# Fitting an antibody to the loops of a DUF523 domain

The site on this bacterial DUF523 domain-containing protein poses a problem of mixed chemistry. Its loops and short strands set prolines and aliphatic side chains among polar and charged groups, so a binder must cover greasy patches without stranding hydrogen-bonding partners. Nothing here has been made or assayed; structures and binding outcomes alike are predictions.

Target: MMVLISACLLGIRCRYDNKILKLEPSQKKIINNLIKHEVLIPVCPEQLGGLPTPRSPAKIIKNKVMNEQGIDVTQNFKNGAVQIVKLAKIFKIKTVYLKNSSPSCGKSGITTKNLRKLPVKIYHI

Starting antibody Fv: VH: QVQLVESGGGVVQPGRSLRLSCAASGFTFSDYPMHWVRQTPDRGLEWVAIIEQNPSRKFYADSVKGRFTISRDNYKNTLYLQMNSLRAEDTAVYFCARDYSVFKTKKDKTYWGQGTLVTVSS VL: DIQMTQSPSTLSASVGDRVTITCRASQSDPDFFAWYQQKPGKAPKLLIYKASNLYTGVPSRFSGSGSGTEFTLTISGLQPDDFVTYYCLQLLIPRTFGQGTKVEIK

Predicted starting complex, target first:
């Protein structure tokens, strides 16, 4: 089964700070099981939306996404989310694993909100 | 100690070009976005441009878009402003700055250079 | 883009006075406002960030307040060194300064 996963959970250098994510033991267990049993499609919605690595960190403020320099990156986040939805449709994805606590992939993140429009199961880890 | 030193100002005719430099020292230059800000006696302060830590991300005031290019050399710790098609209204003192970011705490420090004068006149 | 309207343009006052400078933004802003002081021939210096927080080393006679579209800088007990120019700044890109307020001795 094909599963979409936040690329940073696999140790890919796509975080705003260009650092490899340090996984908790519970995250490692989930990731190792997915690697054994599933075909993983790694994605970074912020990179797919045209943002580089490294980049300034961002927050959701009201109805916009702003980075710490005061630059509006809302359209970049929306474009990335559209690409993730497109991938999910093309590959008939039923399950998605997203990094928790991020303005894109978190529970209130822009990518999460767009994926909720599809019949997919979303896990935040 | 942090220092920012601008250079390259001078007197030029309209339509000509000038390149400003800002030499940075006393901090890890590549970790910080950098700004250009200009000032005239009659119009006060005007923000000109920002370049982020990643040099490919650049943003400009509408008054200079298409004519000015901000750039940085993180190896040489130098910020640049290439000013093309200069107009009389570009006459100003130009400052480079490491200014505070929107999300930062009270421990963030700001630094501005002393400025360099650009005069555009016939 | 957010336009800033700063008032007054010039303010006459005496040492010891309390003065207030106002900036109005054309759009509501999530408190990304700063106040700068500039002495003649010098670069601007940050006084207030996030609308109301004192920057390091700034005397407590300076205070900032406001939210949304209206922001104020208050100087309680003007000192001789305070008779200079003040600018507000909104920090969303593109950044925009107010027009400035020159505080002059009466």
């Amino acid at each position: 089964m094909m599963v979409l996963i936040s690329a940073c959970l696999l140790g890919i250098r796509c975080r705003y700070d260009n650092k490899i994510l340090k996984l908790e033991p519970s995250q490692k267990k989930i990731i190792n099981n997915l690697i054994k049993h599933e075909v993983l499609i790694p994605v970074c919605p912020e990179q797919l939306g045209g943002l580089p690595t490294p980049r300034s960190p961002a927050k959701i403020i009201k109805n916009k996404v702003m980075n710490e320099q005061g630059i509006d990156v809302t359209q970049n986040f929306k474009n990335g989310a559209v690409q993730i939805v497109k991938l999910a449709k093309i590959f008939k994805i039923k399950t998605v694993y997203l990094k928790n606590s991020s303005p894109s992939c978190g529970k209130s993140g822009i990518t999460t909100k767009n994926l909720r429009k599809l019949p997919v199961k979303i896990y935040h880890i | 100690q942090v220092q920012l030193v601008e250079s390259g100002g001078g007197v030029v005719q309209p339509g000509r070009s000038l390149r400003l430099s800002c030499a940075a020292s006393g901090f890890t230059f590549s970790d910080y976005p950098m700004h250009w800000v200009r000032q005239t006696p009659d119009r006060g302060l005007e923000w000109v441009a920002i370049i982020e830590q990643n040099p490919s991300r650049k943003f400009y005031a509408d008054s200079v878009k298409g004519r000015f290019t901000i750039s940085r050399d993180n190896y040489k710790n130098t910020l640049y402003l290439q000013m093309n098609s200069l107009r009389a209204e570009d006459t100003a003192v130009y400052f480079c700055a490491r200014d505070y970011s929107v999300f930062k705490t009270k421990k963030d420090k700001t630094y501005w250079g002393q400025g360099t004068l650009v005069t555009v006149s016939s | 883009d957010i336009q800033m309207t700063q008032s007054p343009s010039t303010l006459s006052a005496s040492v010891g006075d309390r003065v207030t400078i106002t900036c109005r933004a054309s759009q509501s802003d999530p408190d990304f406002f700063a106040w700068y002081q500039q002495k003649p021939g010098k670069a601007p210096k940050l006084l207030i960030y996030k609308a109301s927080n004192l920057y390091t080393g700034v005397p407590s006679r300076f205070s900032g307040s406001g939210s949304g579209t209206e922001f104020t800088l208050t100087i309680s007990g003007l000192q001789p060194d305070d008779f200079v120019t003040y600018y507000c700044l909104q920090l969303l890109i593109p950044r925009t300064f107010g027009q400035g307020t020159k505080v002059e001795i009466k």

Numbering is sequential along each chain. Binder residues are marked HC (heavy chain) or LC (light chain), and unmarked residues are the target's. Each mutant is built from and compared with the incumbent, the best design so far.

## 1. HC R57K, F103I, K104R and LC P30M

HC R57 rests on P52, HC F103 covers A58, K59, I61, N67 and E68, and HC K104 pairs with E68. LC P30 has no stable contact. Predicted binding is weaker. HC R104 keeps the salt bridge, but HC K57 leaves P52 and HC I103 reaches only P57 and E68. Lost packing may be responsible.

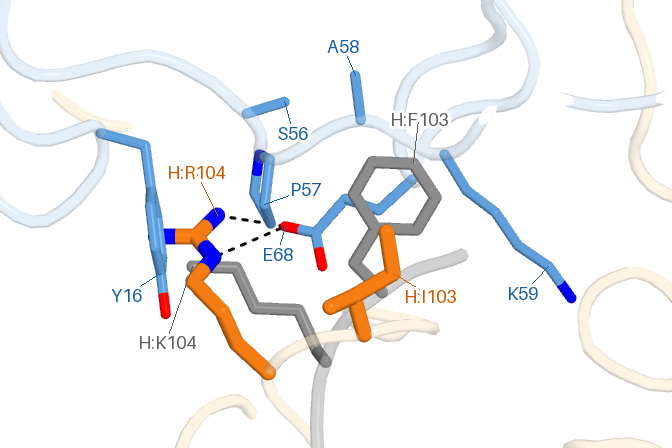
HC F103I and K104R near P57 and E68, with the old binder overlaid on the new pose, old side chains gray, new ones orange and target residues blue. Only one of the repeated predictions is pictured each time, with dashes for its possible hydrogen bonds; the text counts only contacts that most of the models share.

## 2. HC N54D, F103M and LC S28G

HC N54 touches P52, HC F103 spans its broad patch, and LC S28 grazes K62. Predicted binding is essentially unchanged. HC D54 stays on P52, HC M103 packs only against P57, and LC G28 makes no lasting contact. A new salt bridge from LC D31 to K59 may offset the missing ring.

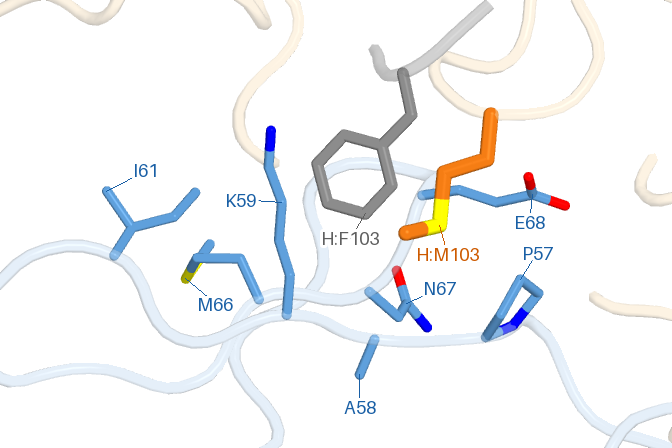
HC F103M beside P57, K59 and E68.

## 3. HC N54S, V102L and LC D31E

HC N54 lies against P52, while HC V102 packs against E68 and bonds to it backbone to backbone. LC D31 has no regular partner. Predicted binding is improved, and this mutant becomes the incumbent. The contacts stay the same, leaving the gain unexplained.

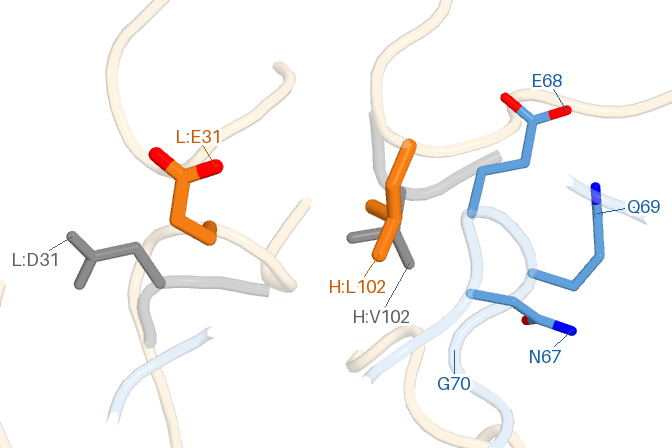
HC V102L and LC D31E with N67, E68 and Q69.

## 4. HC F59I and LC L91I, I93P

HC F59 sits on I71, and LC L91 brushes Q69 and G70. LC I93 packs against G70 and I71, with a backbone hydrogen bond to G70. Predicted binding is far weaker. Both new isoleucines keep their predecessors' contacts, but LC P93 loses I71 and the hydrogen bond. Proline has no backbone NH to donate, making it the likeliest cause.

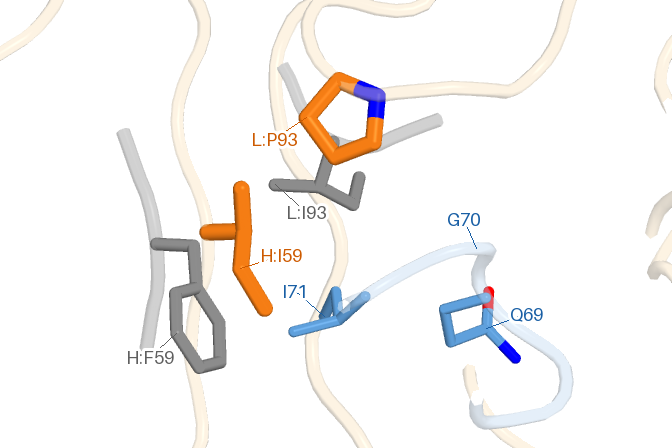
LC I93P and HC F59I around G70 and I71.

## 5. LC L91K

LC L91 only skims Q69 and G70. The mutant ranks higher and takes over as incumbent. The lysine is just as peripheral, so its effect is probably indirect. HC H35 gains a hydrogen bond to Q69, and HC Q53 settles against P54 and R55. Hydrogen bonds from HC E52 and HC Q53 to S56, and from HC S101 to Q69, disappear.

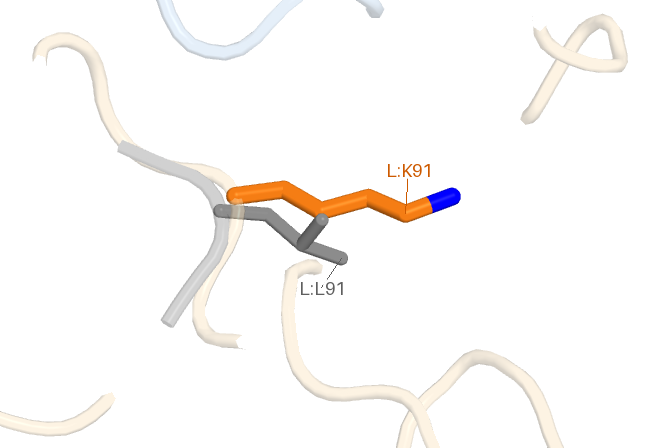
LC L91K, with no target residue near enough to draw.

## 6. HC S101K

HC S101 hydrogen-bonds to E68. With lysine there, predicted binding stays about level, and the incumbent stands. HC K101 packs against E68 without forming a salt bridge, apparently an even trade.

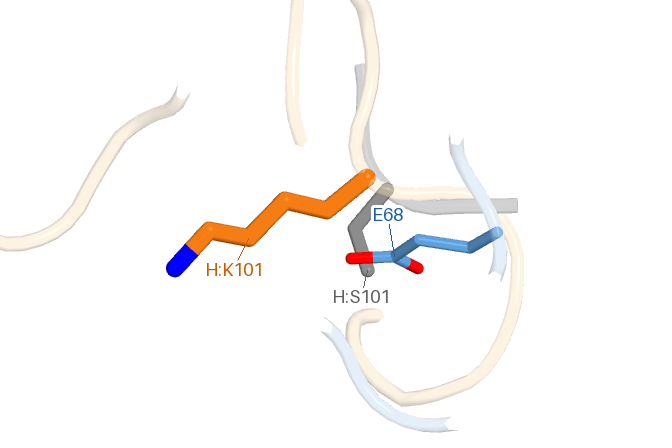
HC S101K next to E68.

## 7. HC Q53T, S101K, F103L

HC Q53 lies along P54 and R55, and HC S101 bonds to E68. HC F103 now covers P57, A58, K59, N67 and E68, also bonding to E68 through its backbone. This is a much poorer predicted binder. HC T53 disengages, HC K101 hardly reaches E68, and HC L103 merely grazes D17. Hydrogen bonds to N67, E68 and Q69 vanish. Since HC S101K alone is neutral, suspicion falls on the other two substitutions.

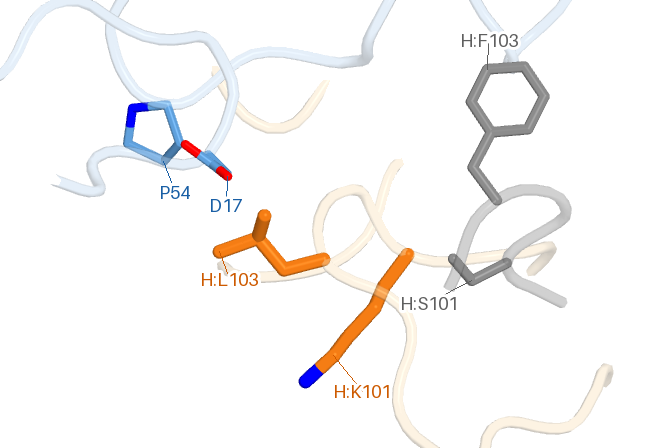
HC F103L and S101K with D17 and P54, the old binder overlaid on the new pose.

## 8. HC E52M, F59W and LC I93L

All three original residues touch I71; HC E52 also bonds to N67, and LC I93 to the G70 backbone. Predicted binding is reduced. The replacements still reach I71, but both hydrogen bonds go, along with those from the HC L102 and HC F103 backbones to E68. Nonpolar contact alone seems insufficient here.

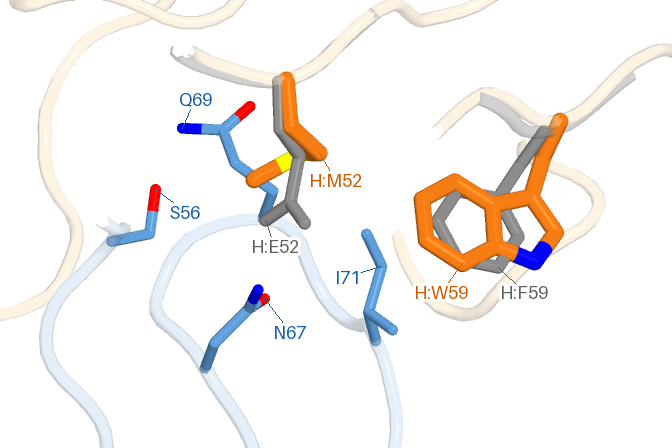
HC E52M and F59W near N67 and I71.

## 9. HC F59W, K104T and LC K91P

HC F59 contacts I71, HC K104 now leans on Y16, and LC K91 lightly touches Q69 and G70. The mutant ranks lower. HC W59 keeps I71, but the short HC T104 holds nothing and LC P91 only brushes Q69. Lost hydrogen bonds from HC H35 to Q69 and HC L102 to E68 may contribute.

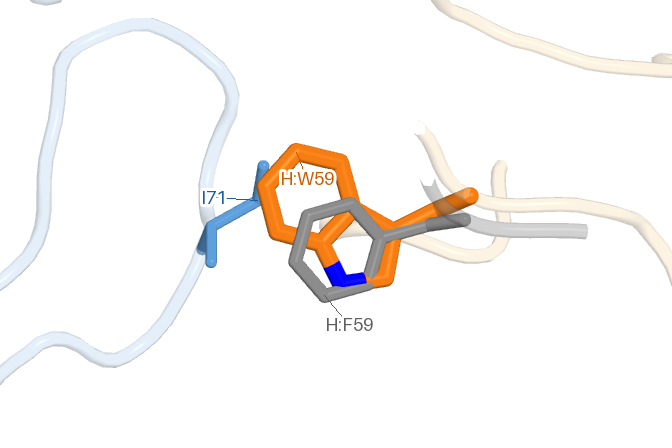
HC F59W against I71.

## 10. HC I50Q, D99I and LC I93V

HC I50 packs against Q69, which HC D99 just grazes, and LC I93 holds G70 and I71. The result is a poorer predicted binder. HC Q50 trades packing for a hydrogen bond to the Q69 backbone, while the other two positions keep their contacts. Burying a polar amide may cost more than that bond repays.

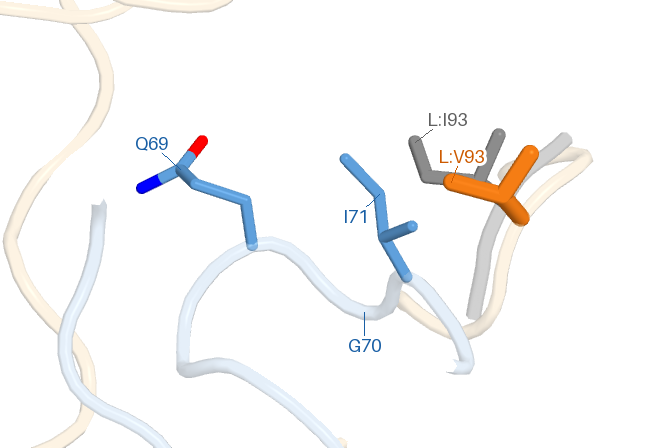
LC I93V beside Q69, G70 and I71.

## 11. HC Q53R, S101T, F103E and LC I93L

HC Q53 meets P54 and R55, HC S101 bonds to E68, HC F103 fills the patch between P57 and E68, and LC I93 holds G70 and I71. Predicted binding is weaker. HC T101 and LC L93 preserve their contacts, and HC R53 keeps P54. HC E103 abandons the patch and only grazes Y16, plausibly because a carboxylate suits neither nonpolar packing nor the nearby E68.

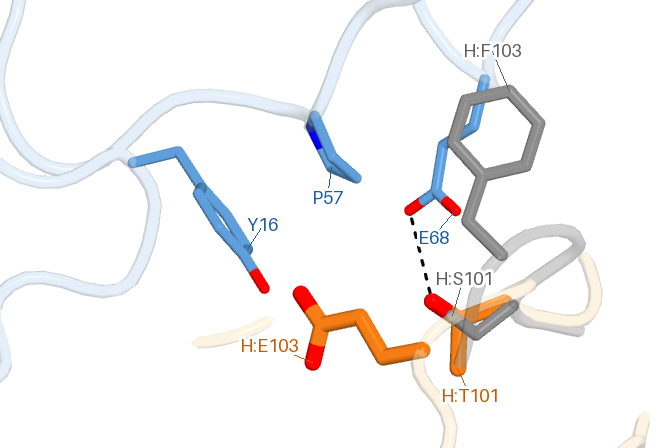
HC F103E and S101T with Y16, P57 and E68, the old binder overlaid on the new pose.

## 12. HC P33I

HC P33, in CDR-H1, rests against Q69. Predicted binding is sharply reduced. Isoleucine still touches Q69, but HC I50 loses Q69, HC Q53 loses P54, and HC L102 loses its backbone bond to E68. The compact, rigid proline probably lets the neighboring loops seat properly.

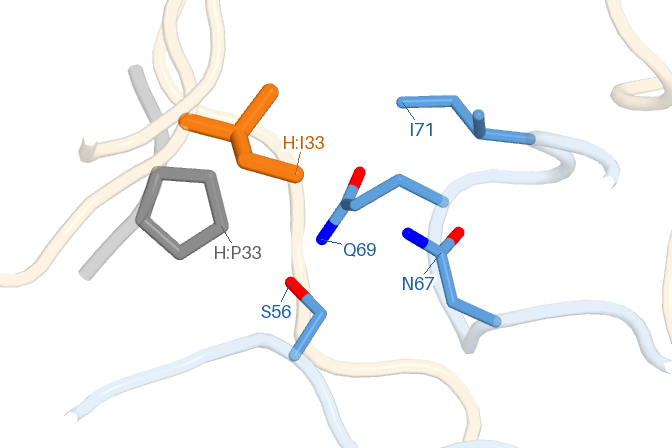
HC P33I near N67, Q69 and I71.

## 13. HC E52T

HC E52 hydrogen-bonds to N67 and packs against I71. This single substitution ranks lower. Threonine misses N67 and scarcely reaches I71, while HC P55 replaces HC S54 and HC R57 on P52. Together with the methionine in mutant 8, this suggests a need for both length and a polar tip.

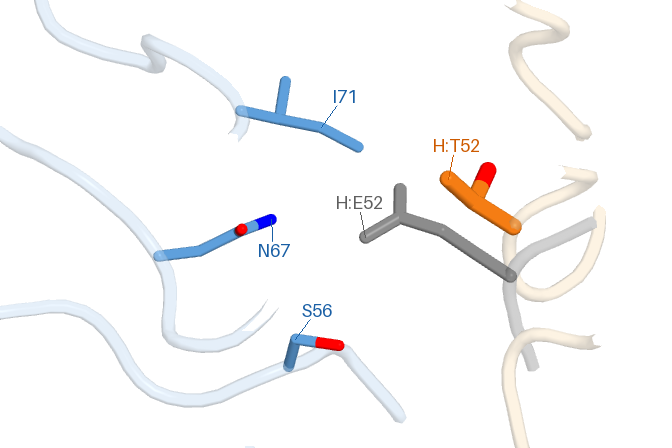
HC E52T with S56, N67 and I71.

## 14. HC S101R

The HC S101 hydroxyl bonds to E68. Predicted binding is about the same with arginine, so the incumbent remains. HC R101 packs against E68 and forms a salt bridge, whose benefit may be cancelled by desolvating the charges.

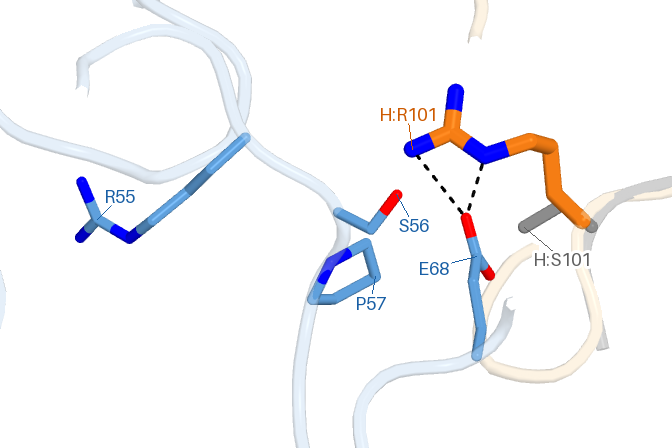
HC S101R among R55, P57 and E68.

## 15. HC S101K, K104R, D108S and LC I93V

HC S101 bonds to E68, HC K104 touches Y16, HC D108 has no stable contact, and LC I93 holds G70 and I71. Predicted binding is stronger, making this the new incumbent. HC R104 spans Y16, P57 and E68 and forms a salt bridge with E68. HC K101 packs against E68, HC S108 stays clear, and LC V93 keeps the isoleucine's contacts. Arginine's broad reach is a plausible contributor, but no mutant isolates it, and it also appears in the lower-ranked mutant 1.

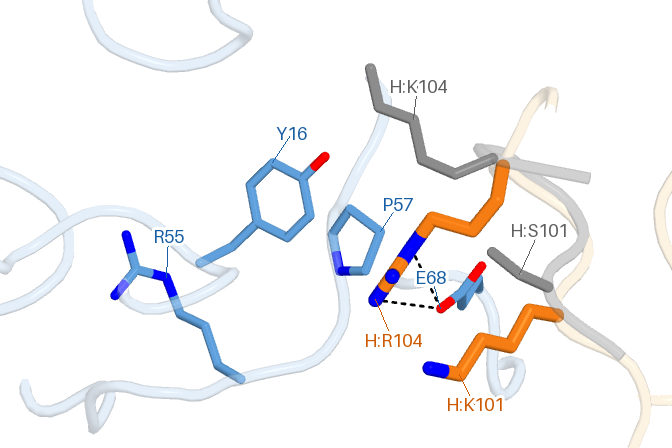
HC K104R and S101K with Y16, P57 and E68.

## 16. HC I50P

HC I50 now packs against both Q69 and I71. The mutant is a poorer predicted binder. Proline holds neither, and HC R104 loses its salt bridge to E68. The ring probably lacks the reach and may distort the strand that carries it.

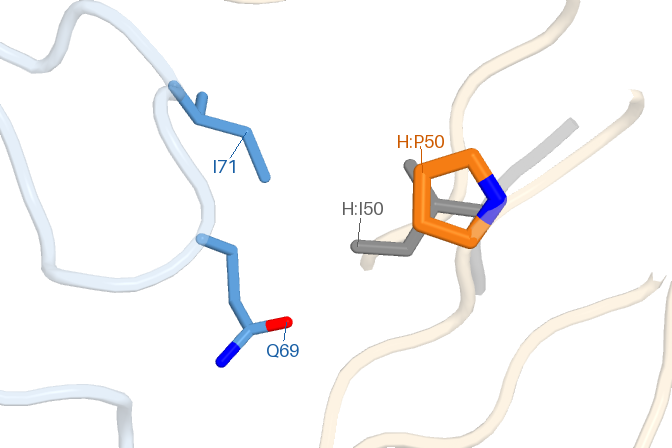
HC I50P near Q69 and I71.

## 17. HC L102F, F103L and LC F32P

HC L102 and HC F103 make backbone bonds to E68, with the latter also covering P57, A58, K59 and N67. LC F32 spreads over I61, M66, E68 and G70. The mutant ranks far lower. HC F102 only grazes E68, HC L103 retains just P57 and E68, and LC P32 disengages. Removing two broad aromatic contacts together is the likely cost.

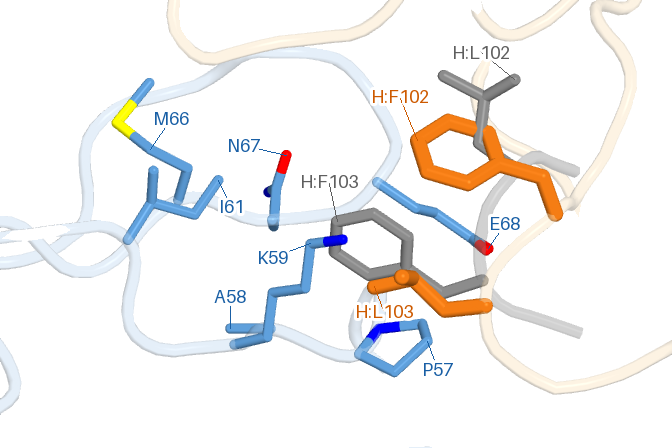
HC F103L and L102F with P57, K59, N67 and E68.

## What this target wants

The best design is mutant 15, a far better predicted binder than the start, with a confidently modelled interface. It carries HC N54S, S101K, V102L, K104R and D108S, plus LC D31E, L91K and I93V.

Final design: VH: QVQLVESGGGVVQPGRSLRLSCAASGFTFSDYPMHWVRQTPDRGLEWVAIIEQSPSRKFYADSVKGRFTISRDNYKNTLYLQMNSLRAEDTAVYFCARDYKLFRTKKSKTYWGQGTLVTVSS VL: DIQMTQSPSTLSASVGDRVTITCRASQSDPEFFAWYQQKPGKAPKLLIYKASNLYTGVPSRFSGSGSGTEFTLTISGLQPDDFVTYYCLQKLVPRTFGQGTKVEIK

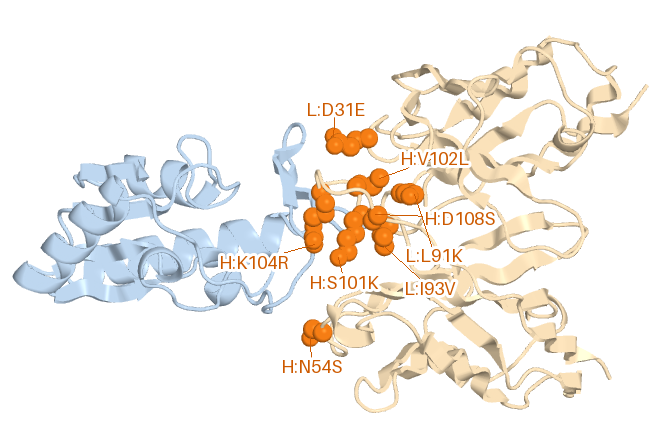
The final complex, with the target pale blue, the binder pale orange and side chains that differ from the start as orange spheres.

The predictions favor a close grip on the stretch from N67 to I71. That means proline at HC 33 and an aliphatic side chain at HC 50 against Q69, and a long polar residue at HC 52 for N67. Backbone hydrogen bonds run from HC 102 and HC 103 to E68, and from valine or isoleucine at LC 93 to G70.

Phenylalanines at HC 103 and LC 32 supply the broadest packing, although methionine at HC 103 is tolerated in one combination. Arginine at HC 104 fits between Y16, P57 and E68, while extra positive charge at HC 101 brings no clear gain alone. Lysine at LC 91 is favored despite minimal contact.

The models argue against isoleucine at HC 33, threonine at HC 52 and proline at HC 50. Evidence from combined substitutions also discourages proline at LC 32 or LC 93, and leucine, isoleucine or glutamate at HC 103.